# Nanobody design review: a TNase-like domain as target

The target is a TNase-like domain-containing protein from Alphaproteobacteria.

Target sequence: MCTALFLAIFLSGGPATTTAAVGIDPNRASFGICFGPDRYSCVVDGDTIWFEGRKIRIADINTPEISSPGCAAEERLGQQAKVRLQALLNQGAFSLQSIDRDQDQYGRDLRIITRDGHSLGETLVAEGLAERWQGYRRNWC

Starting nanobody, numbered sequentially along the chain: QLQLVESGGGLVQAGGSMRLSCAASRNIFLLVMGWHRQAPGKQRELVAKIYIDATDYADSVKGRFTISRDNTKNTVYLQMNSLKVEDTAVYYCAARGLFSPPYYWGQGTQVTVSS

Predicted structure:
């Protein structure tokens, strides 16, 4: 039994200071790049990871393909997205958010990854390493 | 199951500003929230949408309208600046999941822009 004390001392009031904390992000792990069959917490590519033995598809984005790219530029961007996602995940705690569909047709858990209420997928989009999911894939070539 | 209630509409002069609110009865953090509008005799069109921190706008309102949300209040806002007569419409709040079309709609609020 452990009392996790989160003690925000209540020092001053006001509408601006009463913005609720976005929530404490409960997950932290050291993510490697996935190799072989032993997959616990590792990055597959820019929109797919394993976390605690579960395969997760990051549902709000698509990243360029690494395994079957349409061109060399797509493969390069896909490798960059993979490495960047690994770095983002390793920077600190995060949350896995459930959505209106729990798994895709391949059995991967569909989740949004957030930190402090912000999507890590959207960070990749802002950096040019992903596109927002729109029901189809963009042409990276 | 989810109720959406719009407020803030009314009459405003062209060039003016107005802020619409959409209060939701439940947590909206992971929903795609949107504002749509329907002018007389026209089809309903998407004006703006927000998903977590990602926003998107119709070309006709870019630079003039801003969608935002306050997750602690389960409320979505549409700030409308530099209003034009053609912005006159009933404005609807809508919600959907990431993989579905909108399936929750508010009753709408009238916005009338006079010259």
């Amino acid at each position: 039994m452990c009392t996790a004390l989160f003690l925000a001392i209540f020092l001053s009031g006001g509408p601006a200071t009463t913005t609720a904390a976005v929530g404490i992000d409960p997950n932290r792990a050291s993510f490697g790049i996935c190799f072989g069959p032993d997959r616990y917490s590792c990055v597959v590519d820019g929109d797919t990871i394993w976390f605690e033995g579960r395969k997760i598809r990051i549902a709000d984005i698509n990243t360029p393909e690494i395994s079957s790219p349409g061109c060399a530029a797509e493969e390069r961007l896909g490798q960059q997205a993979k490495v960047r996602l690994q770095a983002l995940l390793n920077q600190g705690a995060f949350s896995l958010q459930s959505i209106d569909r729990d798994q895709d047709q391949y059995g991967r858990d569909l989740r949004i990854i957030t930190r402090d209420g912000h999507s890590l997928g959207e960070t990749l989009v802002a950096e040019g390493l992903a596109e927002r999911w729109q029901g189809y894939r963009r042409n990276w070539c | 199951q989810l109720q959406l209630v719009e407020s803030g509409g009314g009459l405003v002069q062209a060039g003016g500003s107005m802020r619409l609110s959409c209060a939701a009865s439940r947590n909206i953090f992971l929903l795609v929230m949107g504002w749509h509008r329907q002018a007389p005799g026209k089809q309903r069109e998407l004006v703006a949408k927000i998903y977590i921190d990602a926003t998107d706008y119709a070309d006709s309102v870019k630079g003039r309208f801003t969608i935002s949300r306050d997750n602690t209040k389960n409320t979505v806002y549409l700030q409308m600046n530099s209003l034009k007569v053609e912005d006159t419409a009933v404005y609807y709040c809508a919600a959907r999941g990431l993989f579905s079309p909108p399936y929750y709609w508010g009753q709408g609020t009238q916005v009338t822009v006079s010259s």

Every structure and outcome here is a computed prediction, and none has been checked by experiment.

## CDR2 and CDR1 along the target's strands

For predicted binding to the target, Y51→L in CDR2 is highly beneficial compared with the starting design. The binder's tyrosine rests against I112, a strand residue of the target, whereas the smaller leucine only grazes it. The new contacts appear further along the loop: binder I52 reaches target T114, binder D53 forms a hydrogen bond to the backbone of target S119, and the backbone of binder T55 forms one to target R132. A plausible reading is that the bulky ring holds CDR2 away from the surface and leucine lets it settle. This candidate becomes the current lead.

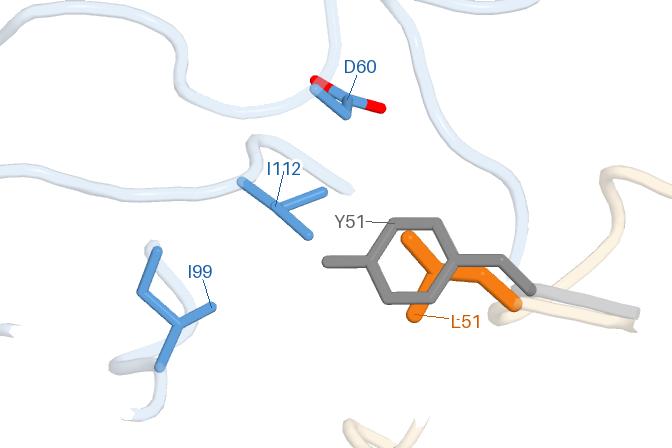
Binder change Y51→L with target D60, I99 and I112, showing the old side chain in gray, the new one in orange and the target's residues in blue. The close-ups each come from a single predicted structure, whose polar contacts are dashed; some don't hold up in repeat predictions, and the text doesn't count them.

The I52→V candidate comes next, and the computed verdict is that it matters little. Valine keeps the branched, hydrophobic character of isoleucine with one carbon fewer. It still lies against target I112 but no longer reaches target T114, which suggests that the second contact adds little. The current lead keeps I52.

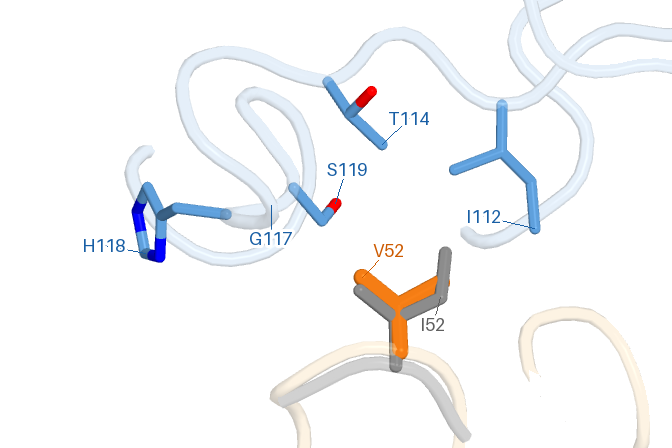
Binder change I52→V with target I112, T114, G117, H118 and S119.

In CDR1, L30→T makes the nanobody bind the target better in the prediction. Both side chains sit against Q97, in a strand of the target, and threonine adds a hydrogen bond to the backbone of the adjoining loop residue S98. Threonine differs from leucine in carrying a hydroxyl, but also in being shorter and branched at the β-carbon, next to the main chain. This comparison alone cannot say whether polarity or shape is responsible. T30 joins L51 in the current lead.

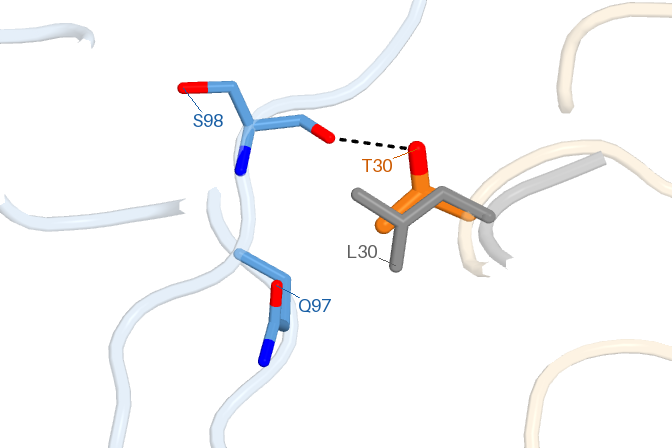
Binder change L30→T with target Q97 and S98.

Consider I52→V again, now alongside T30, where it tends to leave predicted binding alone. In the current lead, the binder's isoleucine touches target I112, T114 and H118. Valine retains only I112, and the nanobody shifts its position on the target. With the same result in two backgrounds, a branched aliphatic group against I112 appears to be enough here. The change is not carried forward.

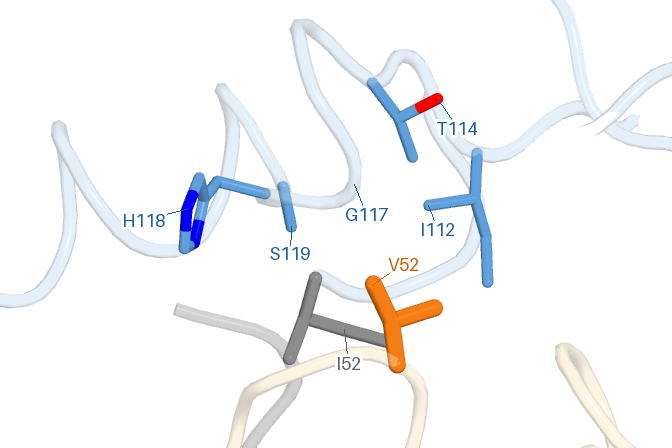
Binder change I52→V, in the T30 background, with target I112, T114, G117, H118 and S119.

## CDR3 and CDR2 at the target's D100 and R132 loops

Computed for G97→R in CDR3: much weaker binding to the target. The binder's glycine only brushes target D100, while arginine lies against it. The opposite charges look like a good match, yet no salt bridge appears. Meanwhile, binder F99 loses its backbone hydrogen bond to that same aspartate, and binder I52 loses contact with target H118. Glycine takes up little room and allows backbone angles that other residues resist, so the likely explanation is that arginine disturbs the way CDR3 sits. The current lead keeps G97.

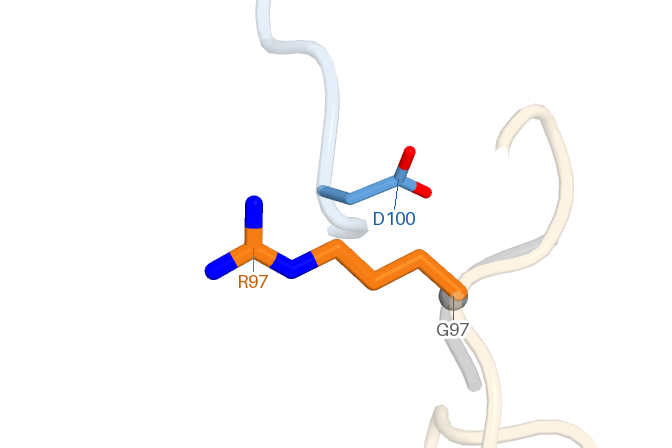
Binder change G97→R with target D100.

For modelled binding, the pair T55→E and L98→R is very harmful. At binder position 55, glutamate preserves the backbone hydrogen bond to target R132. At binder position 98, arginine preserves the backbone hydrogen bond to target D100 but gives up leucine's contact with target A59. It lies instead against target I99 and W133 and forms a hydrogen bond to the backbone of W133. Placing a charge among these nonpolar side chains may cost more than the new bond returns, although this candidate cannot separate the two changes. Neither is kept.

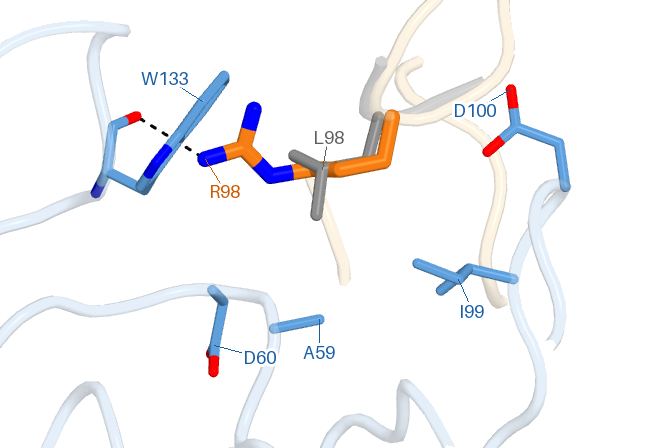
Binder change L98→R with target A59, D60, I99, D100 and W133.

For the D56→E candidate in CDR2, the predicted verdict is no real difference. The binder's aspartate is only just in contact with target R132, and the extra methylene of glutamate lets it form a salt bridge. Such pairs often yield little, because both charges must shed water and two flexible side chains must hold still, and that may be the case here. D56 stays in the current lead.

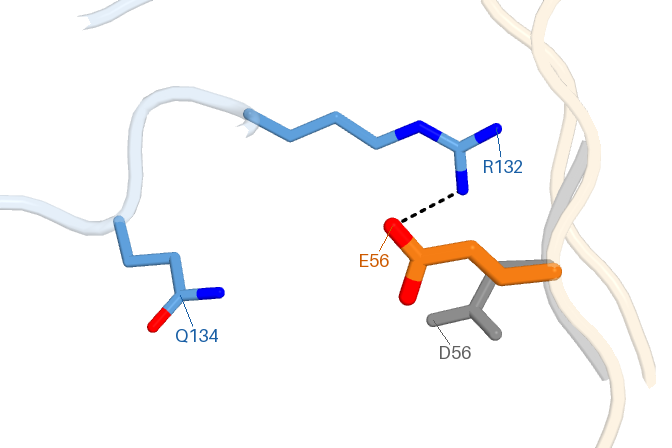
Binder change D56→E with target R132 and Q134.

## CDR1 at target Q97 and CDR2 at target H118

T30→Y is predicted to make the nanobody bind the target worse. The binder's threonine has both a contact with target Q97 and a hydrogen bond to the backbone of target S98. Tyrosine has neither and merely skims S98, while in CDR2, binder I52 loses its contact with target H118. The ring is probably too large to fit where threonine does, and the disturbance seems to spread beyond CDR1. The current lead keeps T30.

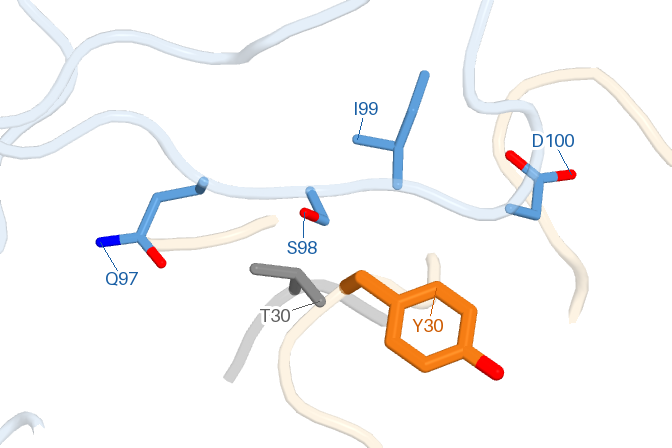
Binder change T30→Y with target Q97, S98, I99 and D100.

Computed for D53→E: essentially unaltered binding to the target. Glutamate keeps the hydrogen bond to the backbone of target S119 and still rests against target H118. It loses the hydrogen bond to that histidine and gains a contact with E122, in a helix of the target. Either these differences offset one another or the contacts common to both acids matter most. D53 is retained.

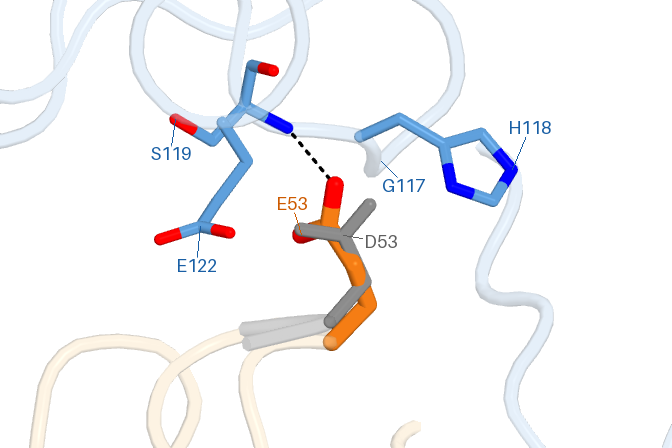
Binder change D53→E with target G117, H118, S119 and E122.

Consider T30→I, which tends to leave modelled binding where it is. Isoleucine stays against target Q97, but it has no hydroxyl and the hydrogen bond to target S98 disappears. That bond is therefore unlikely to be the whole reason threonine outperforms leucine. Threonine and isoleucine are both β-branched, whereas leucine and tyrosine are not and both fare worse than threonine. Shape close to the backbone is an explanation that fits all four. The current lead continues with T30.

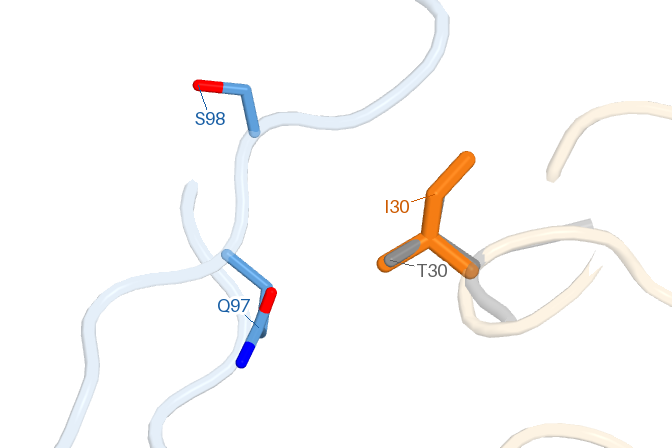
Binder change T30→I with target Q97 and S98.

## CDR3 around target I99 and W133, together with CDR2

For predicted binding, F99→N in CDR3 is severely harmful. The binder's phenylalanine touches target A59, I99, D100, R101 and W133, linking several loops, and its backbone forms a hydrogen bond to D100. Asparagine keeps only the W133 contact. Other parts of the interface loosen too: the backbone hydrogen bonds from binder L98 to target D100 and from binder T55 to target R132 are lost, as is the contact of binder I52 with target H118. A small polar amide cannot cover the surface that the ring does, and the spread of the losses suggests that F99 anchors the nanobody. It stays in the current lead.

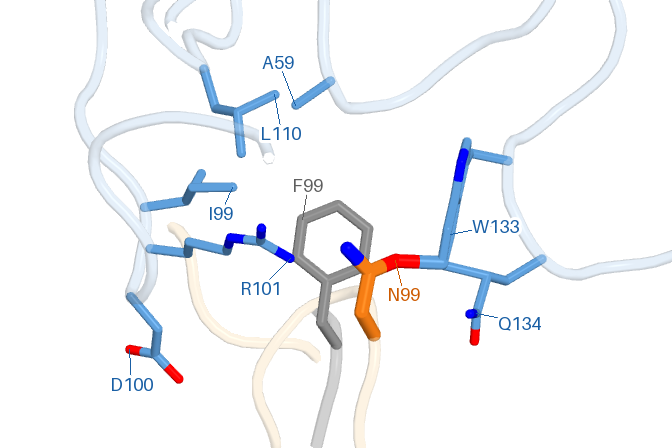
Binder change F99→N with target A59, I99, D100, R101, L110, W133 and Q134.

The candidate combining I52→Y and D53→A receives a strongly detrimental verdict in the prediction. In the current lead, these two CDR2 residues together cover target I112, T114 and H118 and make hydrogen bonds to H118 and the backbone of S119. The candidate cannot be placed on the target with confidence, so there are no new contacts to interpret. Crowding by tyrosine and loss of the aspartate's hydrogen bonds are both possible causes, and the blame cannot be assigned to either. Both changes are dropped.

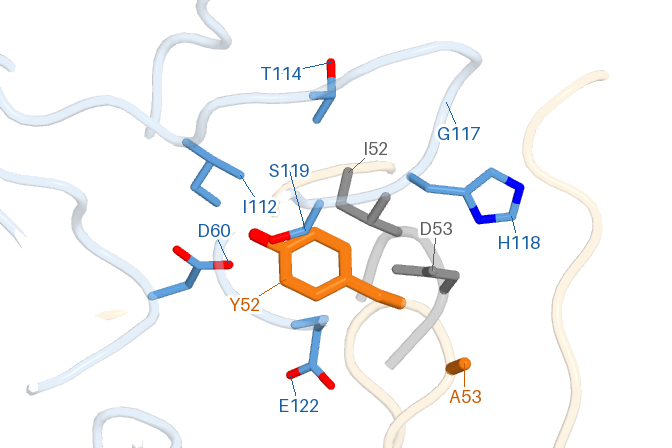
Binder changes I52→Y and D53→A with target D60, I112, T114, G117, H118, S119 and E122.

Together, T55→D and L98→F are predicted to make the nanobody bind the target better. Binder D55 keeps the backbone hydrogen bond to target R132, and its negative charge may suit that neighbor, though no salt bridge is seen. Binder F98 keeps leucine's contact with target A59 and its backbone hydrogen bond to target D100, and extends across target D60, I99 and W133. In the framework, binder T72 also comes into contact with target V22. The broader packing of an uncharged ring is an appealing explanation, but neither change is tested alone and the credit belongs to the pair. Both enter the current lead.

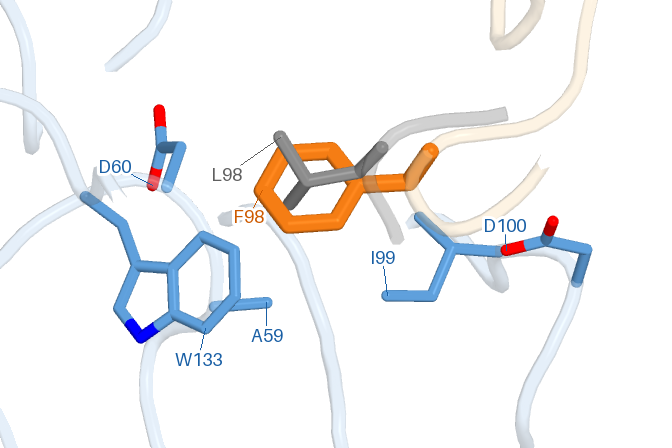
Binder change L98→F with target A59, D60, I99, D100 and W133.

Computed for F98→R: far weaker binding to the target. Arginine still lies against target I99 and W133 and keeps the backbone hydrogen bond to target D100. It even adds hydrogen bonds to the backbones of target A59 and W133, but the ring's packing against A59 and D60 is gone. Because this change is made alone, the loss can be attributed to position 98, which also makes arginine the likelier culprit in the earlier T55→E and L98→R pair. The new hydrogen bonds probably fail to repay the cost of drawing a charged group out of water. The current lead keeps F98.

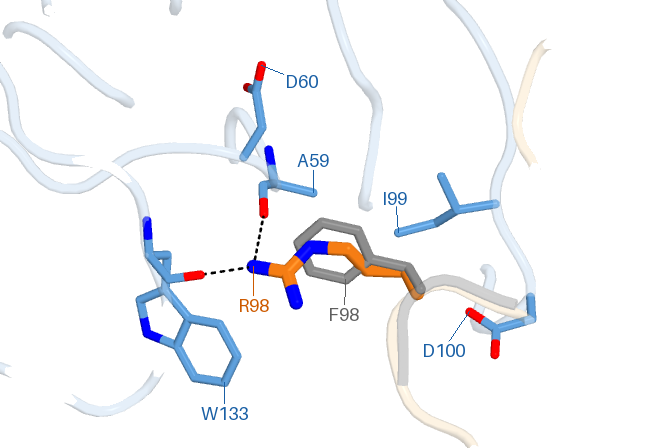
Binder change F98→R with target A59, D60, I99, D100 and W133.

For expected binding, D55→E combined with F99→K is very harmful. Binder E55 loses the backbone hydrogen bond to target R132 and is left with only a glancing contact. Binder K99 keeps the backbone hydrogen bond to target D100 and still meets target I99 and W133, but loses the ring's packing against D100, R101 and L110. Further away, binder F29 separates from target G117, and binder T72 from target V22. A flexible, positive side chain seems a poor substitute for phenylalanine beside target R101, and that reading agrees with the F99→N result, although E55 may contribute as well. Neither change is carried forward.

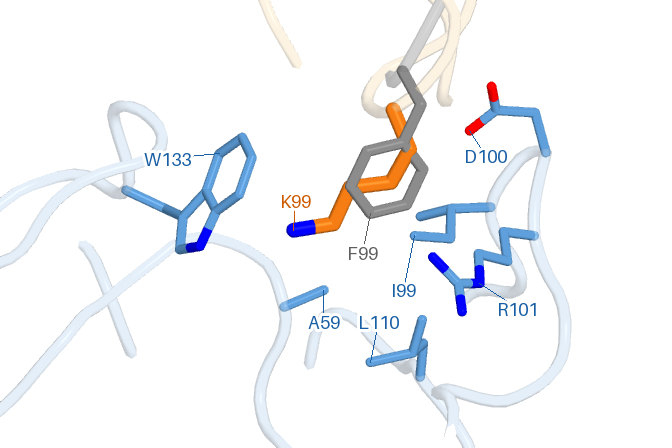
Binder change F99→K with target A59, I99, D100, R101, L110 and W133.

## The whole interface

The best design in the series carries L30→T, Y51→L, T55→D and L98→F. It is predicted to bind far better than the starting nanobody, and its interface is modelled with confidence.

Final sequence: QLQLVESGGGLVQAGGSMRLSCAASRNIFTLVMGWHRQAPGKQRELVAKILIDADDYADSVKGRFTISRDNTKNTVYLQMNSLKVEDTAVYYCAARGFFSPPYYWGQGTQVTVSS

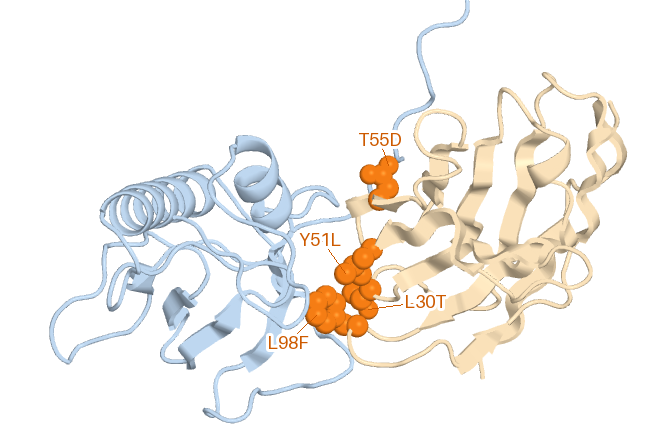
The whole final complex, with the target in pale blue, the binder in pale orange and the side chains that differ from the start as orange spheres.

In CDR3, the predictions favor a glycine followed by two aromatic residues. Binder F98 covers target A59, D60, I99 and W133, binder F99 covers target I99, D100, R101, L110 and W133, and both make backbone hydrogen bonds to D100. Arginine at binder position 97 or 98 and asparagine at 99 each weaken predicted binding sharply, and lysine at 99, tested only in a pair, is also best avoided.

In CDR2, they favor moderately sized aliphatic side chains against target I112: leucine over tyrosine at binder position 51, and isoleucine or valine at 52. Either acid serves at 53, where it meets target H118 and the backbone of S119, but tyrosine at 52 combined with alanine at 53 should be avoided. Binder position 55 holds target R132 through its backbone. Aspartate there is supported only in company with F98, and a salt bridge from position 56 brings no evident gain.

In CDR1, binder F29 rests against target A21, Q97 and G117, though no alternative is tested. Beside it, the predictions favor a β-branched residue at position 30, threonine or isoleucine, over leucine or a bulky tyrosine. Across the interface, they favor well-fitted nonpolar packing that preserves the backbone hydrogen bonds to target D100, S119 and R132, and they disfavor charged side chains that add contacts at the expense of that fit.